The target was a bacterial ArsR family transcriptional regulator.

Target sequence: MSKEEKIMTLHPQGKAGVNILKRRYDFIKDFFLKIVQEHGTITFEKLGDMAVDQLTESFDGKVLWYIVTVKLDLEVRGIIERIPKTSPHQLRMKN

Starting minibinder sequence: NLPFNKELRKLSDAELESKAKTLFLKRFGDTPEAETQFNTFMDAFEGDNIYADLLIYVIEALKAGAFKGAPPVDFRVKSYEELKRLRAQ

Folding the sequences together gives this model.
Amino acid sequence: MSKEEKIMTLHPQGKAGVNILKRRYDFIKDFFLKIVQEHGTITFEKLGDMAVDQLTESFDGKVLWYIVTVKLDLEVRGIIERIPKTSPHQLRMKN
Amino acid sequence: NLPFNKELRKLSDAELESKAKTLFLKRFGDTPEAETQFNTFMDAFEGDNIYADLLIYVIEALKAGAFKGAPPVDFRVKSYEELKRLRAQ
Repeated sequence: MSKEEKIMTLHPQGKAGVNILKRRYDFIKDFFLKIVQEHGTITFEKLGDMAVDQLTESFDGKVLWYIVTVKLDLEVRGIIERIPKTSPHQLRMKN
Repeated sequence: NLPFNKELRKLSDAELESKAKTLFLKRFGDTPEAETQFNTFMDAFEGDNIYADLLIYVIEALKAGAFKGAPPVDFRVKSYEELKRLRAQ
């Protein structure tokens, strides 16, 4: 069954993440990274708006919640980063 | 510009976090699962200019019984969406 595998997401400062279906994690991560890479930099708010607009019809979960969950995980894993001293905060790929 | 309680605006981010979390857990259960639900959504905005406003909105919404019947995930998403709407005014 394609739904049985799960991943425990990471959370900053050693706080507990959430155990979510890996296919949902991978789908949201792929979207997230595609958008960040295409823009070079993007505010988290704009990325969230794009995700809701583009994914709500096709995704089988609450899009914004998964976007927030995966965002924190990708930051802890060092895949994306906040650009310092930006507000609204902006994201870019961490190299 | 937001019509928030002036006393809440005097609190630090840490004090607002504590107050919001206490009310959230009171409504949704004092469990590790509920605490993780609170942390996961709120911590994505930590340090951003919207963060204090979001905490204050959550406090006021919980006191008012807003979105009654909504599960924790819906409450948090609805709270963020409504705050964005108010800030755009």

All structures were computer models, and all effects on binding were predicted by scoring their interfaces rather than measured.

## Design 1: F45L

F45L scored far below the starting design, which remained the incumbent. In the binder's third helix, F45 had rested against target F44, and leucine kept that contact. Elsewhere, binder K84 gained a salt bridge to target E45, while binder V73 lost target K62. These shifts did not explain so large a drop.

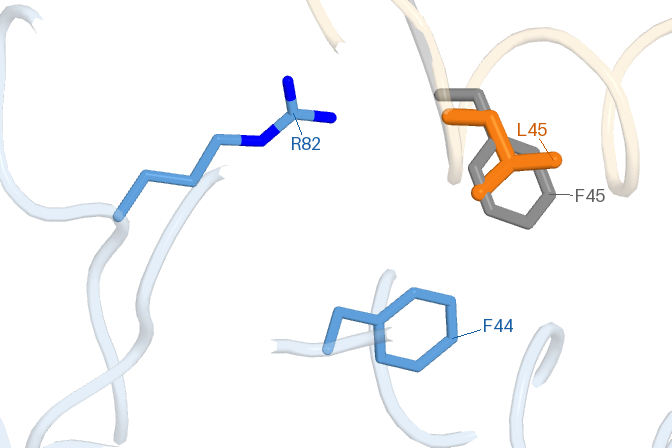
F45L beside target F44 and R82, with the old side chain in gray, the new one in orange and target residues in blue. Here and below, any dashes link polar atoms that lie close in one sampled model; the discussion ignores those that don't recur across predictions.

## Design 2: D48E

The predicted effect of D48E was strongly negative. From a binder loop, D48 had hydrogen-bonded to target S87 and H89 and lain against P88. With glutamate, the complex could not be modelled confidently. The charge was unchanged, so the extra methylene probably carried the carboxylate past its partners.

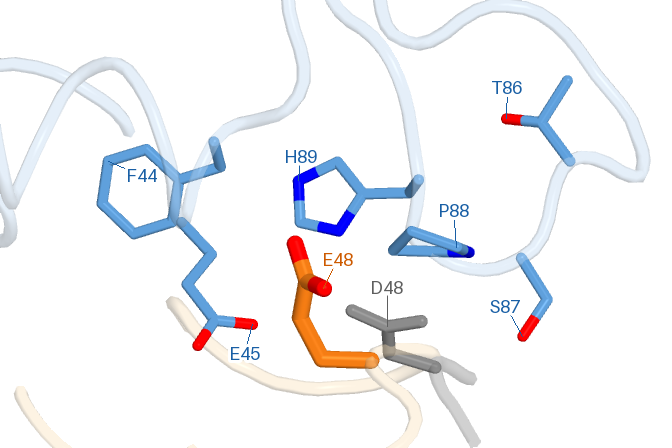
D48E with target E45, S87, P88 and H89.

## Design 3: A44Y/E46R

A44Y/E46R scored far below the incumbent. Binder A44, in the third helix, had nestled among target F44, V68 and L72, with a backbone hydrogen bond to K71. The backbone of binder loop residue E46 had bonded to target R82. No reliable binding mode remained. Tyrosine may have been too bulky, or arginine repelled by R82, but the pair could not separate these causes.

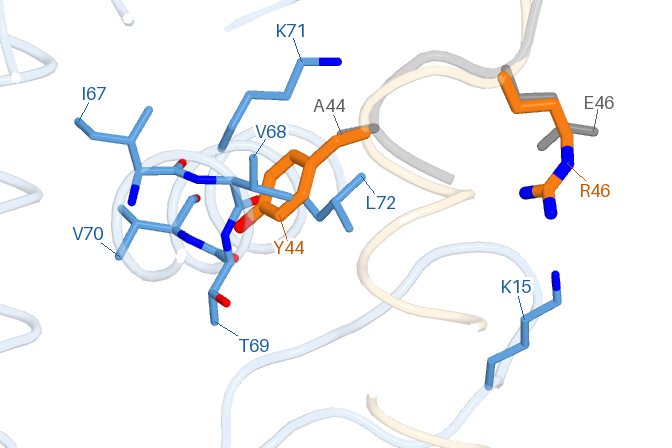
A44Y/E46R laid onto the earlier design's pose, near target V68, K71 and L72.

## Design 4: P71D

P71D scored above the incumbent and replaced it. Neither proline nor aspartate at this binder loop position made lasting contact with the target, although V77, in the binder's fifth helix, now reached target L64. The benefit was presumably indirect, perhaps because the altered loop let that helix settle differently.

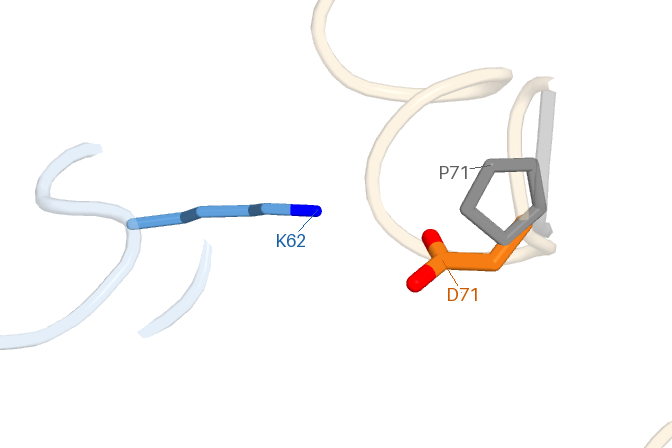
P71D with target K62.

## Design 5: D71T/V77T

For D71T/V77T, the predicted effect was negative. Binder position 71 still had no steady partner. Binder V77 had lain against target L64 and W65, contacts that threonine lost, and binder T36 parted from target A16. Trading a methyl for a hydroxyl plausibly suited that hydrophobic patch poorly, though losing D71 may also have mattered.

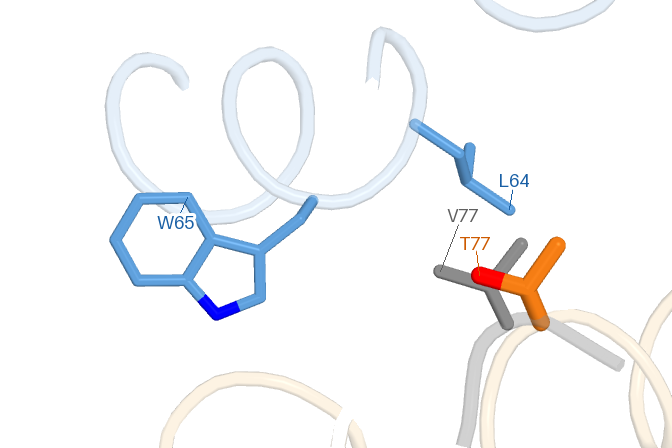
V77T with target L64 and W65.

## Design 6: F45I/N49S

F45I/N49S scored above the incumbent and was carried forward alongside P71D. Binder F45 had by now been touching target F44 and V68, and isoleucine retained only F44. In the following loop, N49 had made a backbone hydrogen bond to target S87, whereas serine bonded to target E45.

Binder Q37 and T40 gained contact with target W65, and T40 also with V68, while binder D48 lost target S87 and P88. Since leucine had fared badly at position 45, isoleucine's branching close to the backbone may have seated the helix better, but this pair did not isolate its effect.

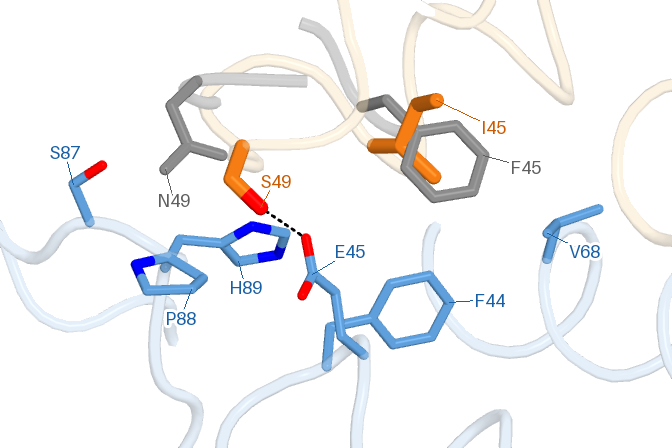
F45I/N49S with target F44, E45, V68 and S87.

## Design 7: T36E

T36E scored far below the incumbent. T36, in the binder's third helix, had only grazed the target loop of A16, G17 and V18. Glutamate lay against V18 and hydrogen-bonded to its backbone, so the contacts alone looked favorable. One possible cost was stripping water from a carboxylate with no salt bridge to compensate.

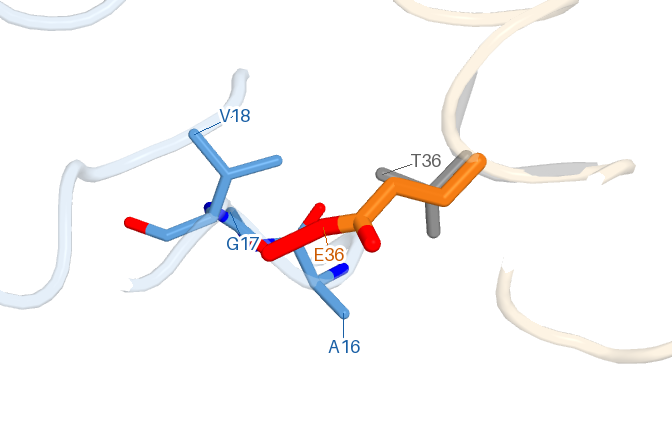
T36E with target A16, G17 and V18.

## Design 8: Q37M

Q37M scored about level with the incumbent and was not kept. At this position in the binder's third helix, both glutamine and methionine leaned on target W65. The indole ring apparently accepted either flexible side chain, with no reward for greater hydrophobicity.

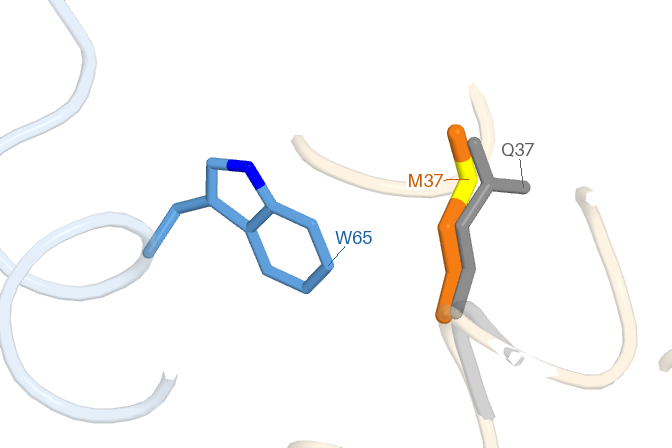
Q37M with target W65.

## Design 9: D74N/Y80R

D74N/Y80R had a strongly negative predicted effect. In the binder's fifth helix, D74 had formed a salt bridge with target K62, and Y80 had covered target L64. The variant could not be placed on the target with confidence. It removed both a charge pair and an aromatic contact, and either loss might have sufficed.

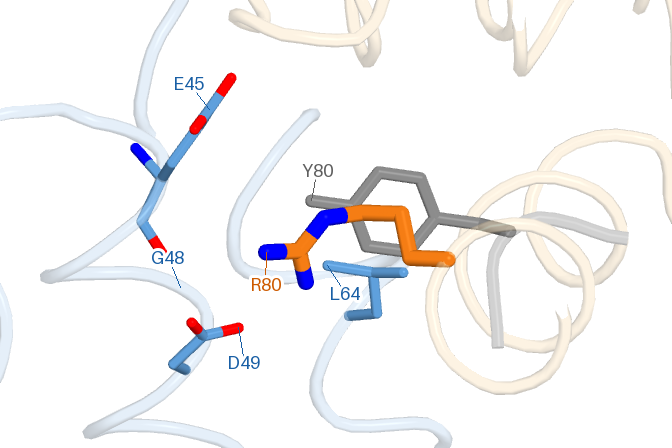
Y80R laid onto the earlier design's pose, near target E45, D49 and L64.

## Design 10: V77F

With V77F, the design scored far below the incumbent. Binder V77, now resting against target K62, sat close to L64 and W65 as well. Phenylalanine left the binding mode uncertain, suggesting that the fifth helix had too little room there for a ring.

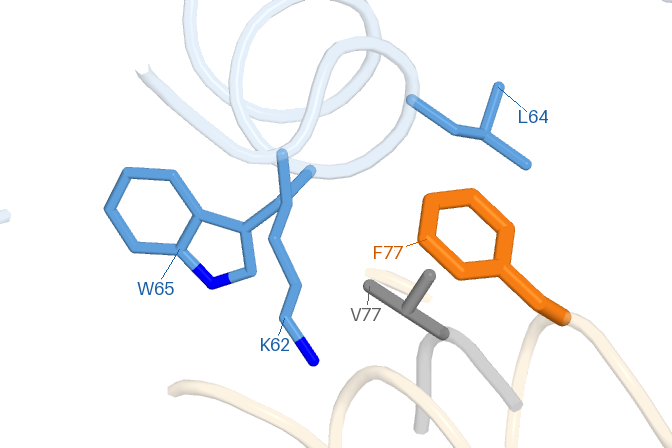
V77F with target K62, L64 and W65.

## Design 11: E46F

The predicted effect of E46F was strongly negative, and no dependable complex emerged. Binder E46 had bonded to target R82 through its backbone, which phenylalanine could in principle also have done. The side chain therefore seemed to matter, perhaps by offering negative charge near target K71 and R82 or by preserving the loop's shape.

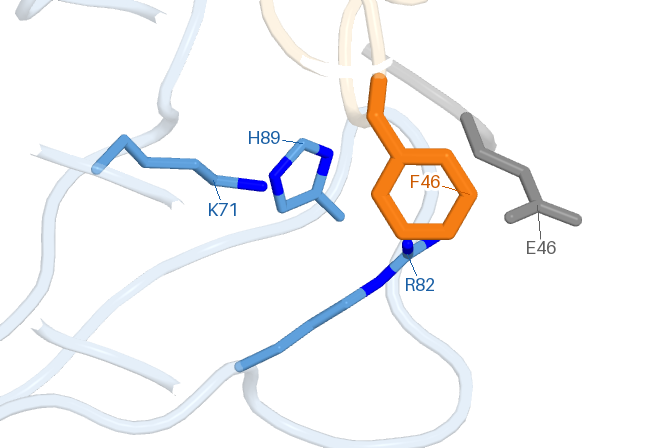
E46F laid onto the earlier design's pose, near target K71, R82 and H89.

## Design 12: A44Q

A44Q scored far below the incumbent. Binder A44 had fitted against target V68 and L72 while its backbone bonded to K71, and with glutamine no convincing arrangement was found. As with the earlier tyrosine, a larger side chain probably prevented the helix from approaching closely enough.

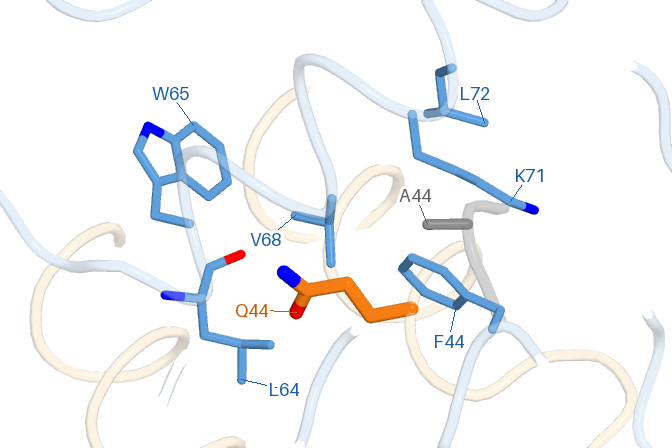
A44Q laid onto the earlier design's pose, near target F44, V68, K71 and L72.

## Design 13: S49N

The predicted effect of the reversion S49N was roughly neutral, and the incumbent kept its serine. Binder S49 had hydrogen-bonded to target E45, whereas asparagine only brushed target S87 and P88. That bond thus seemed dispensable. Because this variant retained I45, it pointed to F45I as the main source of the gain in design 6.

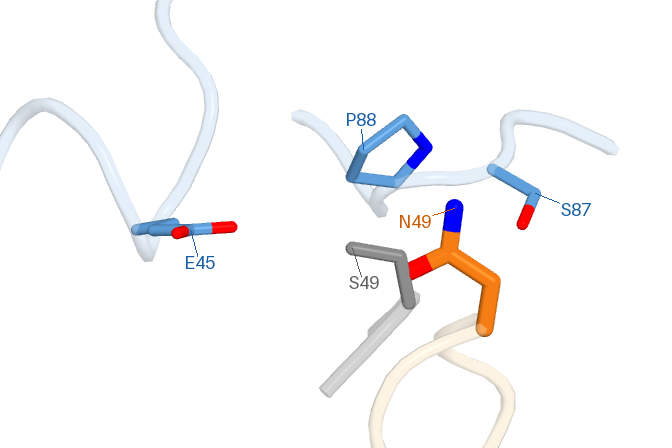
S49N with target E45, S87 and P88.

## Design 14: D43Q

D43Q scored far below the incumbent. From the binder's third helix, D43 had formed a salt bridge with target K15, hydrogen-bonded to H11 and touched L72. Glutamine gave up all of these and met target P12 instead, while binder T40 shifted from target V68 to L72. The site appeared to need a short, charged side chain that could serve H11 and K15 together.

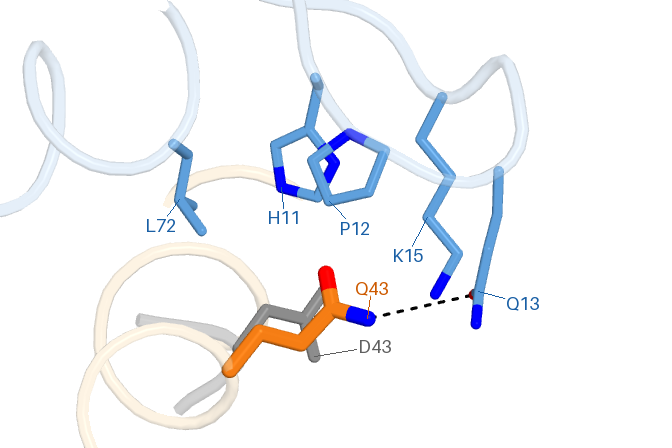
D43Q with target H11, P12, K15 and L72.

## Design 15: T36F/S49R

For T36F/S49R, the predicted effect was strongly negative. Binder T36 had skimmed target A16 to V18 and binder S49 had bonded to target E45, but the variant's position on the target was unresolved. Crowding at position 36 would fit the glutamate result, although arginine could equally have disturbed the binder loop.

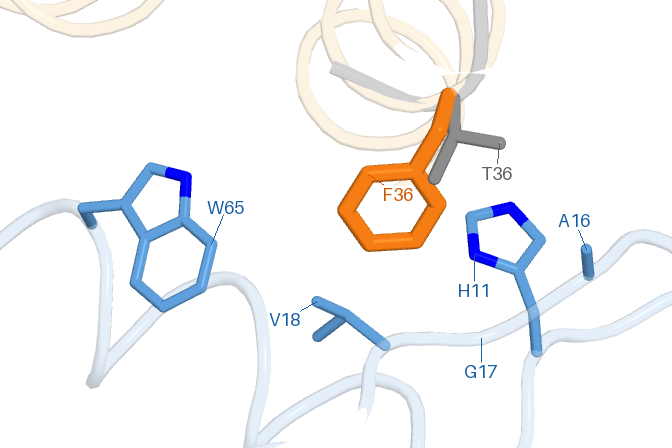
T36F with target H11, A16, G17, V18 and W65.

## Design 16: Y80R

Y80R alone scored far below the incumbent. Binder Y80 had shielded target L64, and arginine gave no trustworthy model of the complex, despite the acidic target residues E45 and D49 nearby. The broad aromatic face probably mattered more than any charge pairing on offer. This mutation was enough to account for design 9, leaving the effect of D74N unknown.

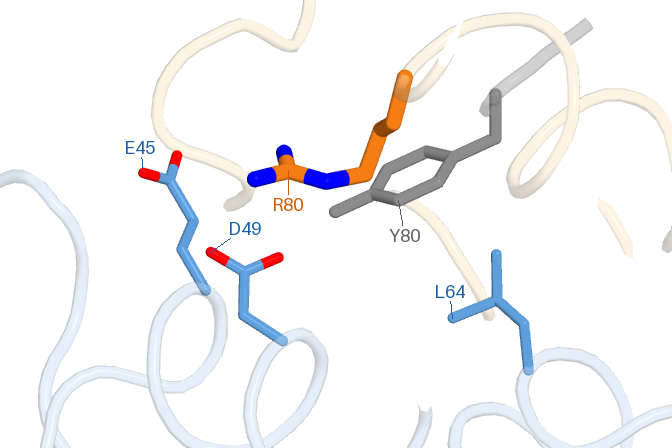
Y80R laid onto the earlier design's pose, near target E45, D49 and L64.

## The final design

Design 6, carrying F45I/N49S/P71D, was the best overall. It scored far above the starting design, and its interface was predicted with confidence.

Final sequence: NLPFNKELRKLSDAELESKAKTLFLKRFGDTPEAETQFNTFMDAIEGDSIYADLLIYVIEALKAGAFKGADPVDFRVKSYEELKRLRAQ

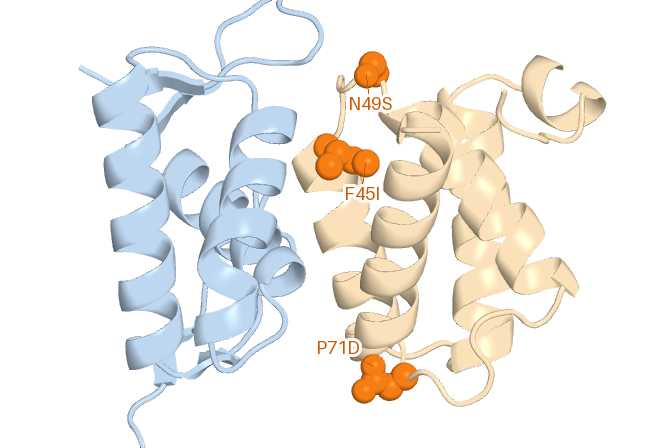
The final complex, with the target in pale blue, the binder in pale orange and the side chains that differ from the start as orange spheres.

The predictions favored a close fit of the binder's third and fifth helices against target F44, L64, W65, V68 and L72. On the binder, this meant a tiny alanine at 44, isoleucine at 45, a compact valine at 77 and an aromatic tyrosine at 80. Binder T40 and F41 also lined this surface but were never varied.

Around that core, the models favored binder aspartates at 43, facing target H11 and K15, and at 48, facing target H89, with glutamate retained at 46 near target R82. Aspartate at binder position 71 appeared to help indirectly. The salt bridges from binder D74 to target K62 and binder K84 to target D49 persisted, though neither was tested alone.

Binder positions 37 and 49 tolerated modest exchanges. The predictions disfavored larger side chains at 36, 44 and 77, leucine at 45, phenylalanine at 46, arginine at 80, and lengthening or neutralizing substitutions such as D48E and D43Q.